# Substitutions in a nanobody designed against a Novispirillum itersonii cupin

The target is a quercetin dioxygenase-like cupin family protein from Novispirillum itersonii.

Target sequence: MAINLISLAHTLPKEWQGHRAGSLEGTALKLFRMEGTALPEECHPDYTEIFIVLEGEMHLVVNGETETLRAGDMRHIPPSTPHSVLAGSRGVLMILDNEPA

Starting nanobody (VHH), numbered sequentially rather than by an antibody scheme: QVQLQESGGGLVQTGGSLRLSCKASGRTLDIYAMAWSRQAPGKQREFVASIRWSSSYLYYSGSVKGRFTVSRDNAKETVYLQMNDLKPEDSAVYYCAAGTKMRPGGVDEDDAYWGRGTQVTVSS

Folding the sequences together gives this model.
Amino acid sequence: MAINLISLAHTLPKEWQGHRAGSLEGTALKLFRMEGTALPEECHPDYTEIFIVLEGEMHLVVNGETETLRAGDMRHIPPSTPHSVLAGSRGVLMILDNEPA
Amino acid sequence: QVQLQESGGGLVQTGGSLRLSCKASGRTLDIYAMAWSRQAPGKQREFVASIRWSSSYLYYSGSVKGRFTVSRDNAKETVYLQMNDLKPEDSAVYYCAAGTKMRPGGVDEDDAYWGRGTQVTVSS
């Protein structure tokens, strides 16, 4: 049975609280709802993340430069790449990373 | 129920080093991420560093990046904060926090388990 990820994200109890929607060979599929709250800078030395905006838009800072991602946009975040989310981002974000489940 | 106990604080001269430890106990399999925060007298508590419990995900505040290193030993259920090149402005009570919910940034301080803190004092 197909699952609509956007609808699922809107049932999550709290902005930025993650839901593991699945995993594939060590890659986790993590789902989040954005409601305007900024996230501080993060940097992951050991693995890549892929950000996919499923709904709305995200104001992402990567290496100090702001990019706006809209529904359908995908962004790779290589290892050791500082990134943060600015206030005003709203919608649904899926993050793929190769963290152990 | 997660319990946390910090240790390793003390008095150190400017430019010195200290290593803090945070031992977790209780339902430690529920831990998603650990964080260090600090609070100086008369100031708000500020984030220092965080680490994911089961990956190499790390994060540092700008004020400590390059000087502090967070690490963990899951077999000992312990996280560490190695503090180098200490400055008087690093003086604070250092707190360990544990989050059990998956979140970017690691630990939601409003929904975390907290230790009692350990004092770090850096003399000029």

All structures and effects on binding are computed estimates, and none has been tested in the laboratory.

## 1. Lys101 to Gly

Changing Lys101 to Gly in the binder's CDR3 loop is predicted to be damaging, and the starting design remains the running best. The lysine rests against target Gln17, whereas the glycine variant cannot be placed on the target with confidence. Removing the side chain probably costs that contact and may also make the loop more flexible.

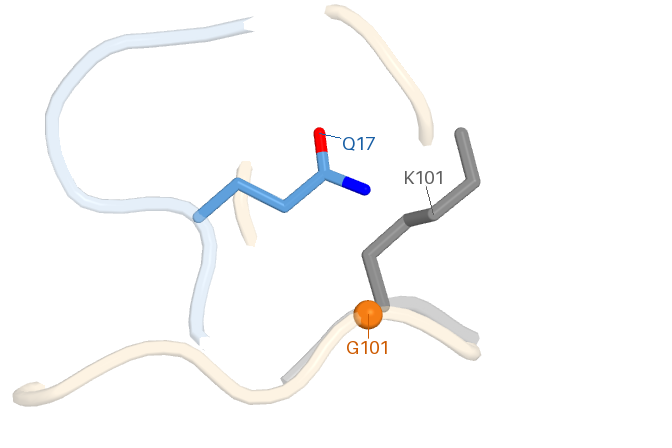
Lys101 to Gly beside target Gln17, with the old side chain in gray, the new residue in orange and the target in blue. These views use one predicted model apiece and draw its polar contacts as dashes; the text goes by what most predictions agree on, which may be fewer bonds.

## 2. Tyr32 to Gln

With Tyr32 changed to Gln in CDR1, the design scores far below the running best. The tyrosine has no stable contact with the target, yet the variant lacks a reliable binding mode. Direct contacts do not explain this result; the ring may instead support the nanobody's own loops.

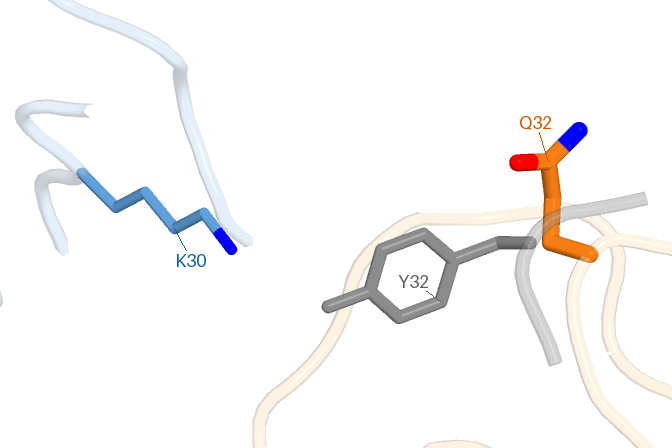
Tyr32 to Gln, shown with target Lys30.

## 3. Arg52 to Tyr

The CDR2 substitution Arg52 to Tyr is predicted to be severely damaging and is discarded. Arginine forms a salt bridge with target Glu99, and with tyrosine in its place the arrangement of the complex becomes uncertain. A bulky, neutral ring is presumably a poor replacement for a flexible, positive side chain facing a carboxylate.

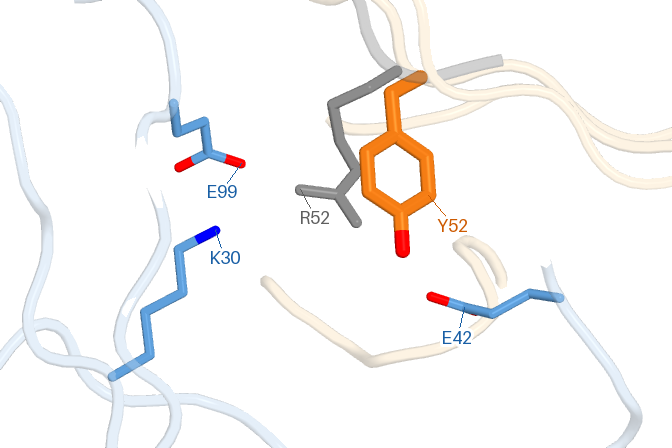
Arg52 to Tyr near target Lys30, Glu42 and Glu99.

## 4. Arg103 to Ile

The modelled interface deteriorates when Arg103 changes to Ile in CDR3, so arginine stays. It lies against target Trp16, while no dependable contacts can be assigned to isoleucine. The flat guanidinium group of arginine may suit an indole ring better than a short, branched hydrocarbon does, which suggests that hydrophobicity alone is insufficient here.

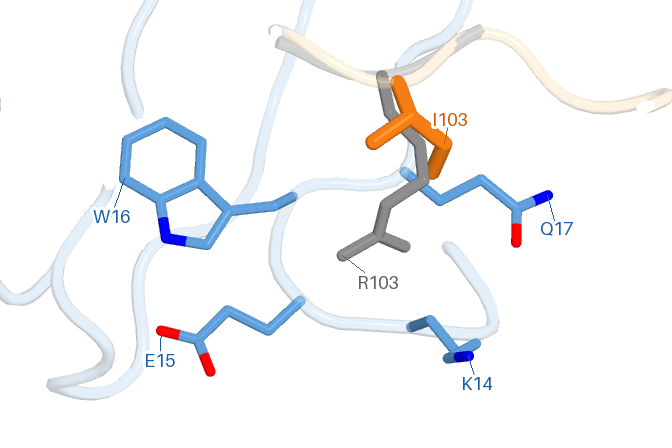
Arg103 to Ile alongside target Lys14, Glu15, Trp16 and Gln17.

## 5. Tyr59 to Glu

Tyr59 to Glu, in CDR2, scores below the running best and is dropped. The tyrosine covers target Pro40, Glu41 and Glu42, but the variant has no well-defined position on the target. Glutamate gives up the aromatic surface and would bring a negative charge to an already acidic loop, and either could account for the decline.

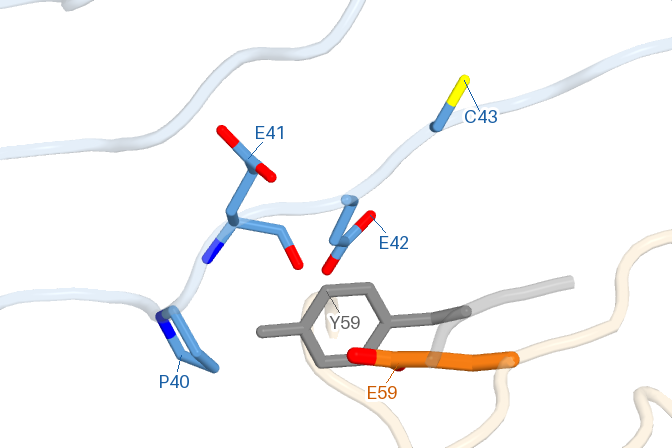
Tyr59 to Glu beside target Pro40, Glu41, Glu42 and Cys43.

## 6. Arg52 to Trp

On changing Arg52 to Trp in CDR2, the modelled interface deteriorates sharply, and the running best is unchanged. The arginine's salt bridge to target Glu99 is no longer possible, and no credible docking emerges. As with tyrosine, the likely problem is a large, rigid ring combined with the loss of charge.

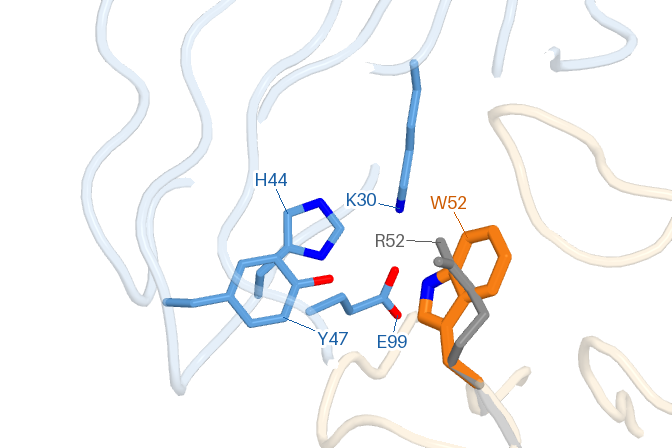
Arg52 to Trp, overlaid on the earlier design's pose, with target Lys30, His44, Tyr47 and Glu99.

## 7. Gly105 to Glu

Gly105 to Glu in CDR3 is predicted to be highly damaging and is not kept. The glycine backbone hydrogen bonds to target Glu42; the variant's contacts cannot be established. Such a close backbone approach may leave little room for a side chain, and an acidic one could also be repelled by Glu42.

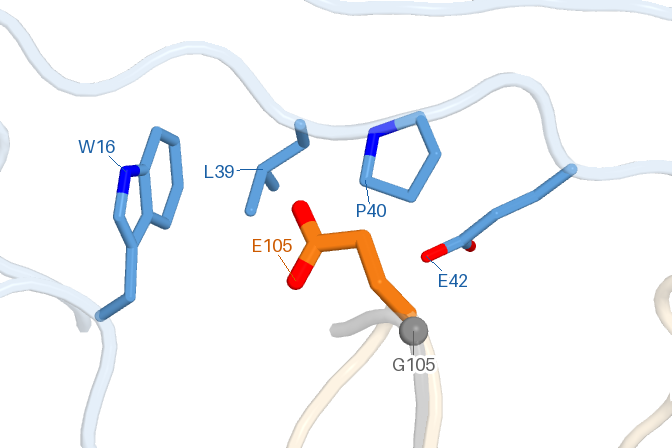
Gly105 to Glu, superimposed on the earlier design's pose, with target Trp16, Leu39, Pro40 and Glu42.

## 8. Met102 to Phe

A variant carrying Met102 to Phe in CDR3 scores far below the running best, which is still the starting design. Methionine makes a main-chain hydrogen bond with the backbone of target Gly18 and fits against Gly18, His19, Arg20 and Lys30. The phenylalanine variant finds no convincing fit. A flexible, unbranched side chain can plausibly follow this surface, whereas a rigid ring may push the backbones apart.

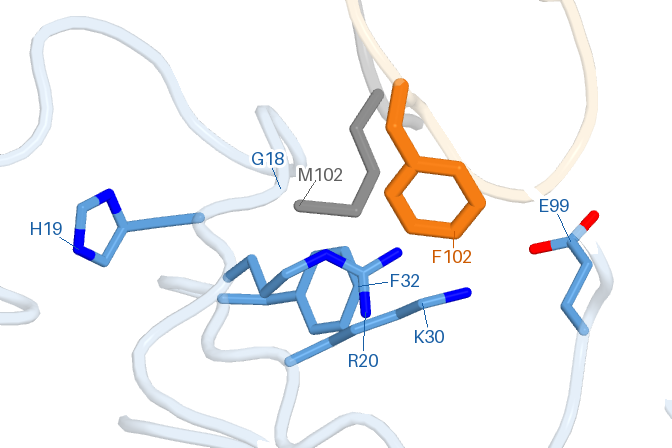
Met102 to Phe among target Gly18, His19, Arg20, Lys30, Phe32 and Glu99.

## 9. Arg52 to His and Arg103 to Trp

Together, Arg52 to His in CDR2 and Arg103 to Trp in CDR3 are predicted to be advantageous, and both enter the running best. His52 replaces the salt bridge to target Glu99 with a hydrogen bond and close packing. Where Arg103 met only target Trp16, Trp103 extends along Lys14, Glu15, Trp16 and Gln17, as suits a broad, flat indole.

Elsewhere, binder Ser55 gains contact with target Pro100. Binder Tyr57 leaves target His44, reaches Asp97 and hydrogen bonds to the backbone of Asn98. This round alone cannot assign the gain to either substitution.

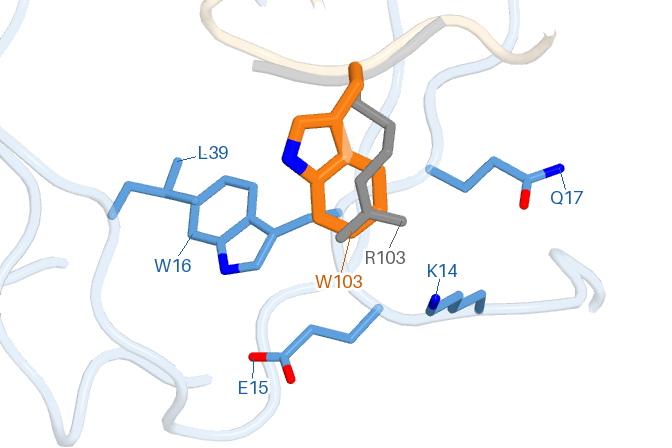
Arg103 to Trp with target Lys14, Glu15, Trp16, Gln17 and Leu39.

## 10. Tyr57 to Phe

The modelled interface deteriorates greatly with Tyr57 to Phe in CDR2, so tyrosine is retained. In the running best it sits against target Tyr47, Asp97, Asn98 and Glu99 and hydrogen bonds to the backbone of Asn98 and Glu99. The variant cannot be positioned reliably. Because phenylalanine lacks only the hydroxyl, hydrogen bonding through that group probably helps anchor the loop.

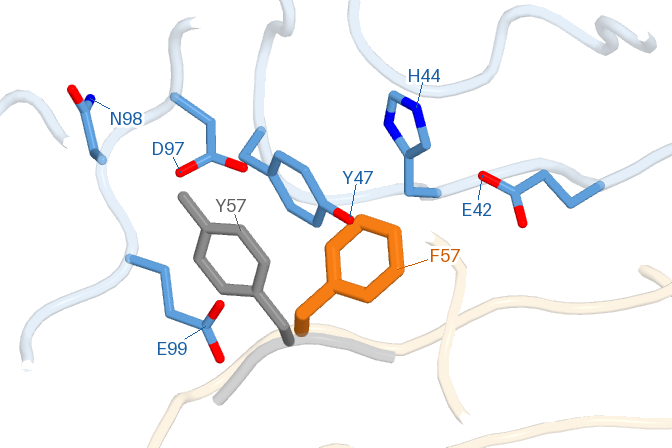
Tyr57 to Phe, laid over the earlier design's pose, with target Glu42, His44, Tyr47, Asp97, Asn98 and Glu99.

## 11. Tyr59 to Glu

Made in the current background, Tyr59 to Glu scores far below the running best and is rejected. This CDR2 tyrosine now contacts target Glu42, His44 and Tyr47, with a hydrogen bond to Tyr47. Glutamate again leaves the binding mode unresolved. Target Glu42 is a neighbour in both backgrounds, consistent with charge repulsion adding to the loss of the ring.

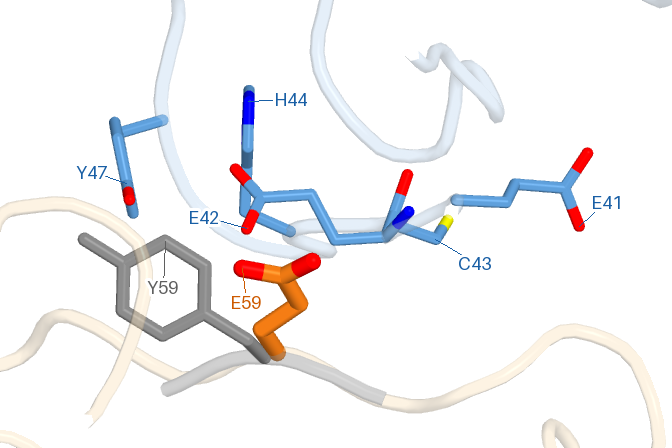
Tyr59 to Glu, placed on the earlier design's pose, with target Glu41, Glu42, Cys43, His44 and Tyr47.

## 12. Trp103 to Tyr

Trp103 to Tyr in CDR3 is predicted to be tolerated, scoring about level with the running best, which keeps tryptophan. Tyrosine preserves the contact with target Trp16, gives up Lys14, Glu15 and Gln17, and picks up Leu39. An aromatic ring against Trp16 may be what matters most, or the new contact may offset those lost.

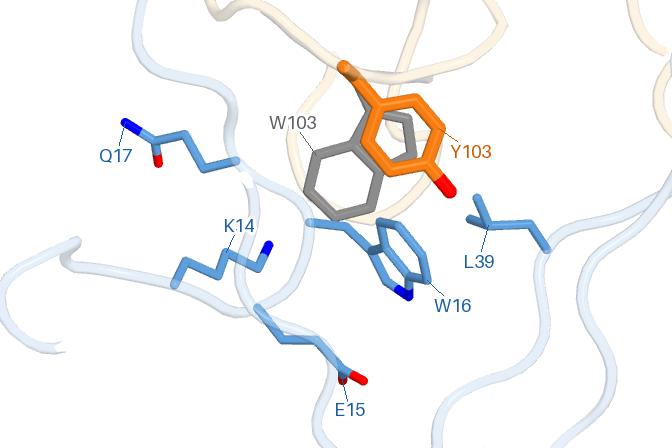
Trp103 to Tyr near target Lys14, Glu15, Trp16, Gln17 and Leu39.

## 13. Leu58 to Tyr

When Leu58 changes to Tyr in CDR2, the modelled interface improves, and the variant becomes the running best. Leucine only grazes the target loop from Cys43 to Tyr47. Tyrosine settles against Pro45 and Asp46 and forms a hydrogen bond with Asp46. Aromatic rings pair well with proline, and a hydroxyl can donate to a carboxylate, so the gain likely comes from a longer side chain that suits both features of this loop.

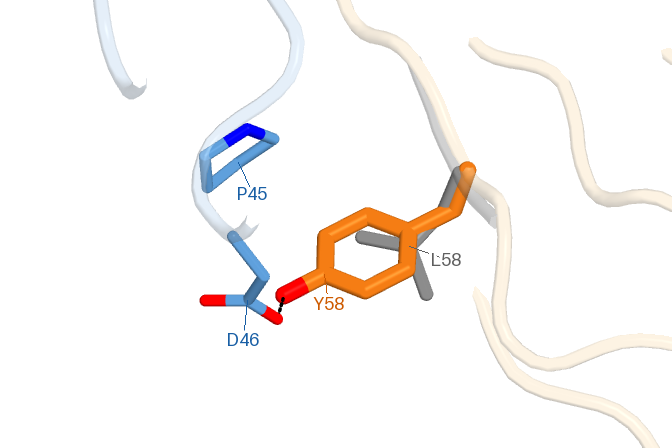
Leu58 to Tyr beside target Pro45 and Asp46.

## 14. Tyr57 to Trp and Asp108 to Leu

Combining Tyr57 to Trp in CDR2 with Asp108 to Leu in CDR3 is predicted to be severely damaging, and neither is carried forward. Beforehand, Tyr57 hydrogen bonds to the backbone of target Asn98 and Glu99, and Asp108 forms a salt bridge with target Lys14. Afterwards, the model offers no trustworthy complex. Tryptophan is larger and lacks the hydroxyl, while leucine cannot pair with a charge, so either or both could be responsible.

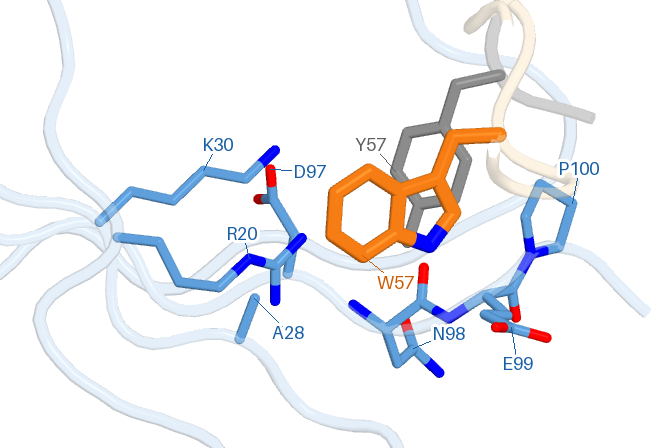
Tyr57 to Trp with target residues including Lys30, Asp97, Asn98, Glu99 and Pro100.

## 15. His52 to Arg

His52 to Arg, which restores the starting residue in CDR2, scores above the running best and is adopted. Arginine keeps the packing against target Glu99 and turns the histidine's hydrogen bond into a salt bridge. It also comes near the positive charge of target Lys30, but the attraction apparently outweighs that repulsion.

The compact histidine thus seems acceptable where larger rings are not, with arginine preferred. This points to Trp103 as the source of the gain in round 9, although the comparison is now made with Tyr58 present.

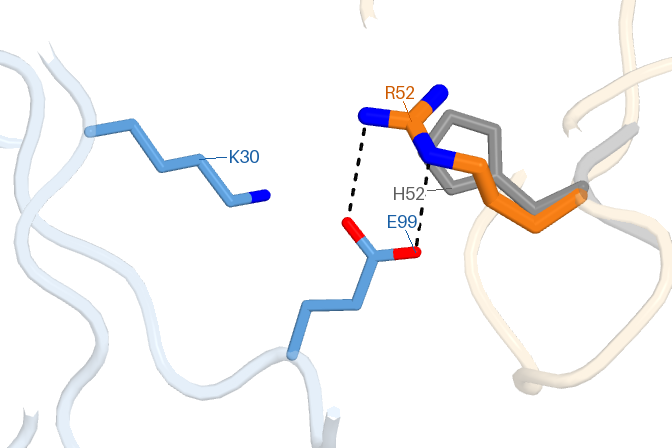
His52 to Arg near target Lys30 and Glu99.

## 16. Tyr58 to Gly and Trp103 to Phe

With Tyr58 to Gly in CDR2 and Trp103 to Phe in CDR3, the modelled interface deteriorates sharply, and the running best stands. Tyr58 contacts target Pro45 and Tyr47 and hydrogen bonds to Asp46, whereas glycine makes no lasting contact. Phe103 retains only target Trp16 from the stretch between Lys14 and Gln17.

Binder Ser55 also loses its hydrogen bond and packing with target Glu99, and binder Tyr57 trades target Asp97 for Asp46. Reduced contact in both loops plausibly explains the fall, but the share due to each substitution is unknown.

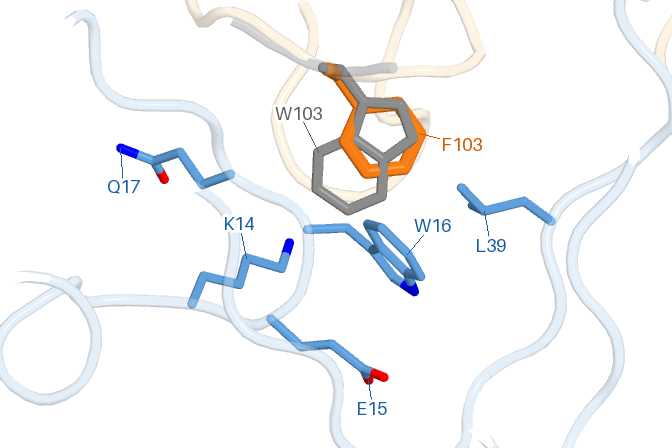
Trp103 to Phe alongside target Lys14, Glu15, Trp16, Gln17 and Leu39.

## 17. Ser56 to Phe

The CDR2 substitution Ser56 to Phe scores below the running best and is set aside. Both residues hydrogen bond through their backbone to target Tyr47, and the ring adds no contact. Meanwhile, neighbouring binder Tyr57 loses its packing against target Asn98 and its hydrogen bond to the Glu99 backbone. The extra bulk appears to disturb that neighbour without compensation.

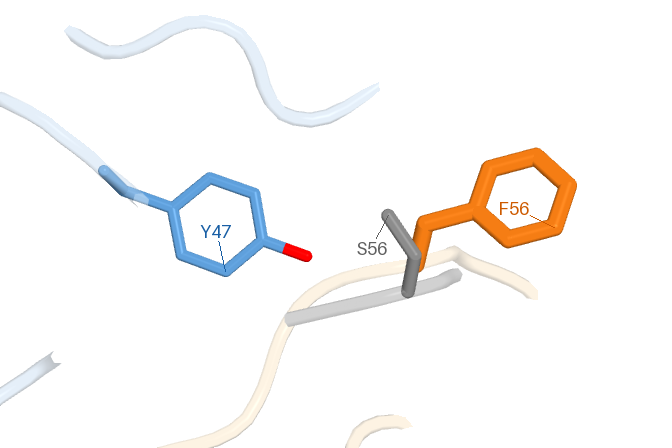
Ser56 to Phe beside target Tyr47.

## The resulting design

The best design overall is the one from round 15: QVQLQESGGGLVQTGGSLRLSCKASGRTLDIYAMAWSRQAPGKQREFVASIRWSSSYYYYSGSVKGRFTVSRDNAKETVYLQMNDLKPEDSAVYYCAAGTKMWPGGVDEDDAYWGRGTQVTVSS

It differs from the start by Leu58 to Tyr and Arg103 to Trp and scores far above it, with an interface predicted at moderate confidence. The binder's framework also takes part. Tyr60 pairs its backbone with that of target Cys43 and touches Pro45, the Gly62 backbone hydrogen bonds to target Glu41, and Lys65 meets target Cys43 and the backbone of Ser80.

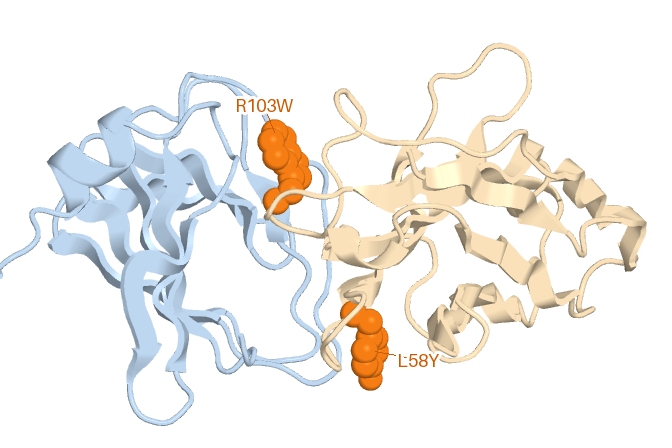
The whole final complex, with the target in pale blue, the binder in pale orange and the side chains that differ from the start as orange spheres.

## What the predictions favor

In CDR2, the predictions favor a positive, flexible arginine at position 52 opposite target Glu99, and tyrosines at positions 57 to 59. Tyr57 appears to need its hydroxyl for the target backbone at Asn98 and Glu99, Tyr58 suits target Pro45 and Asp46, and Tyr59 covers target Glu42 and His44. A small serine is preferred to phenylalanine at position 56.

In CDR3, they favor lysine at 101 against target Gln17, a pliable methionine at 102 along target Gly18 to Arg20, tryptophan or tyrosine at 103 against target Trp16, and glycine at 105 beside target Glu42. Binder Pro104 keeps its contacts with target Trp16, Phe32 and Leu39, and binder Asp108 its salt bridge with target Lys14, although neither is tested alone.

The predictions argue against acidic side chains at binder positions 59 and 105, large rings at 52, 56 and 102, and isoleucine at 103. They also favor keeping binder Tyr32, which seems to matter despite having no steady hold on the target.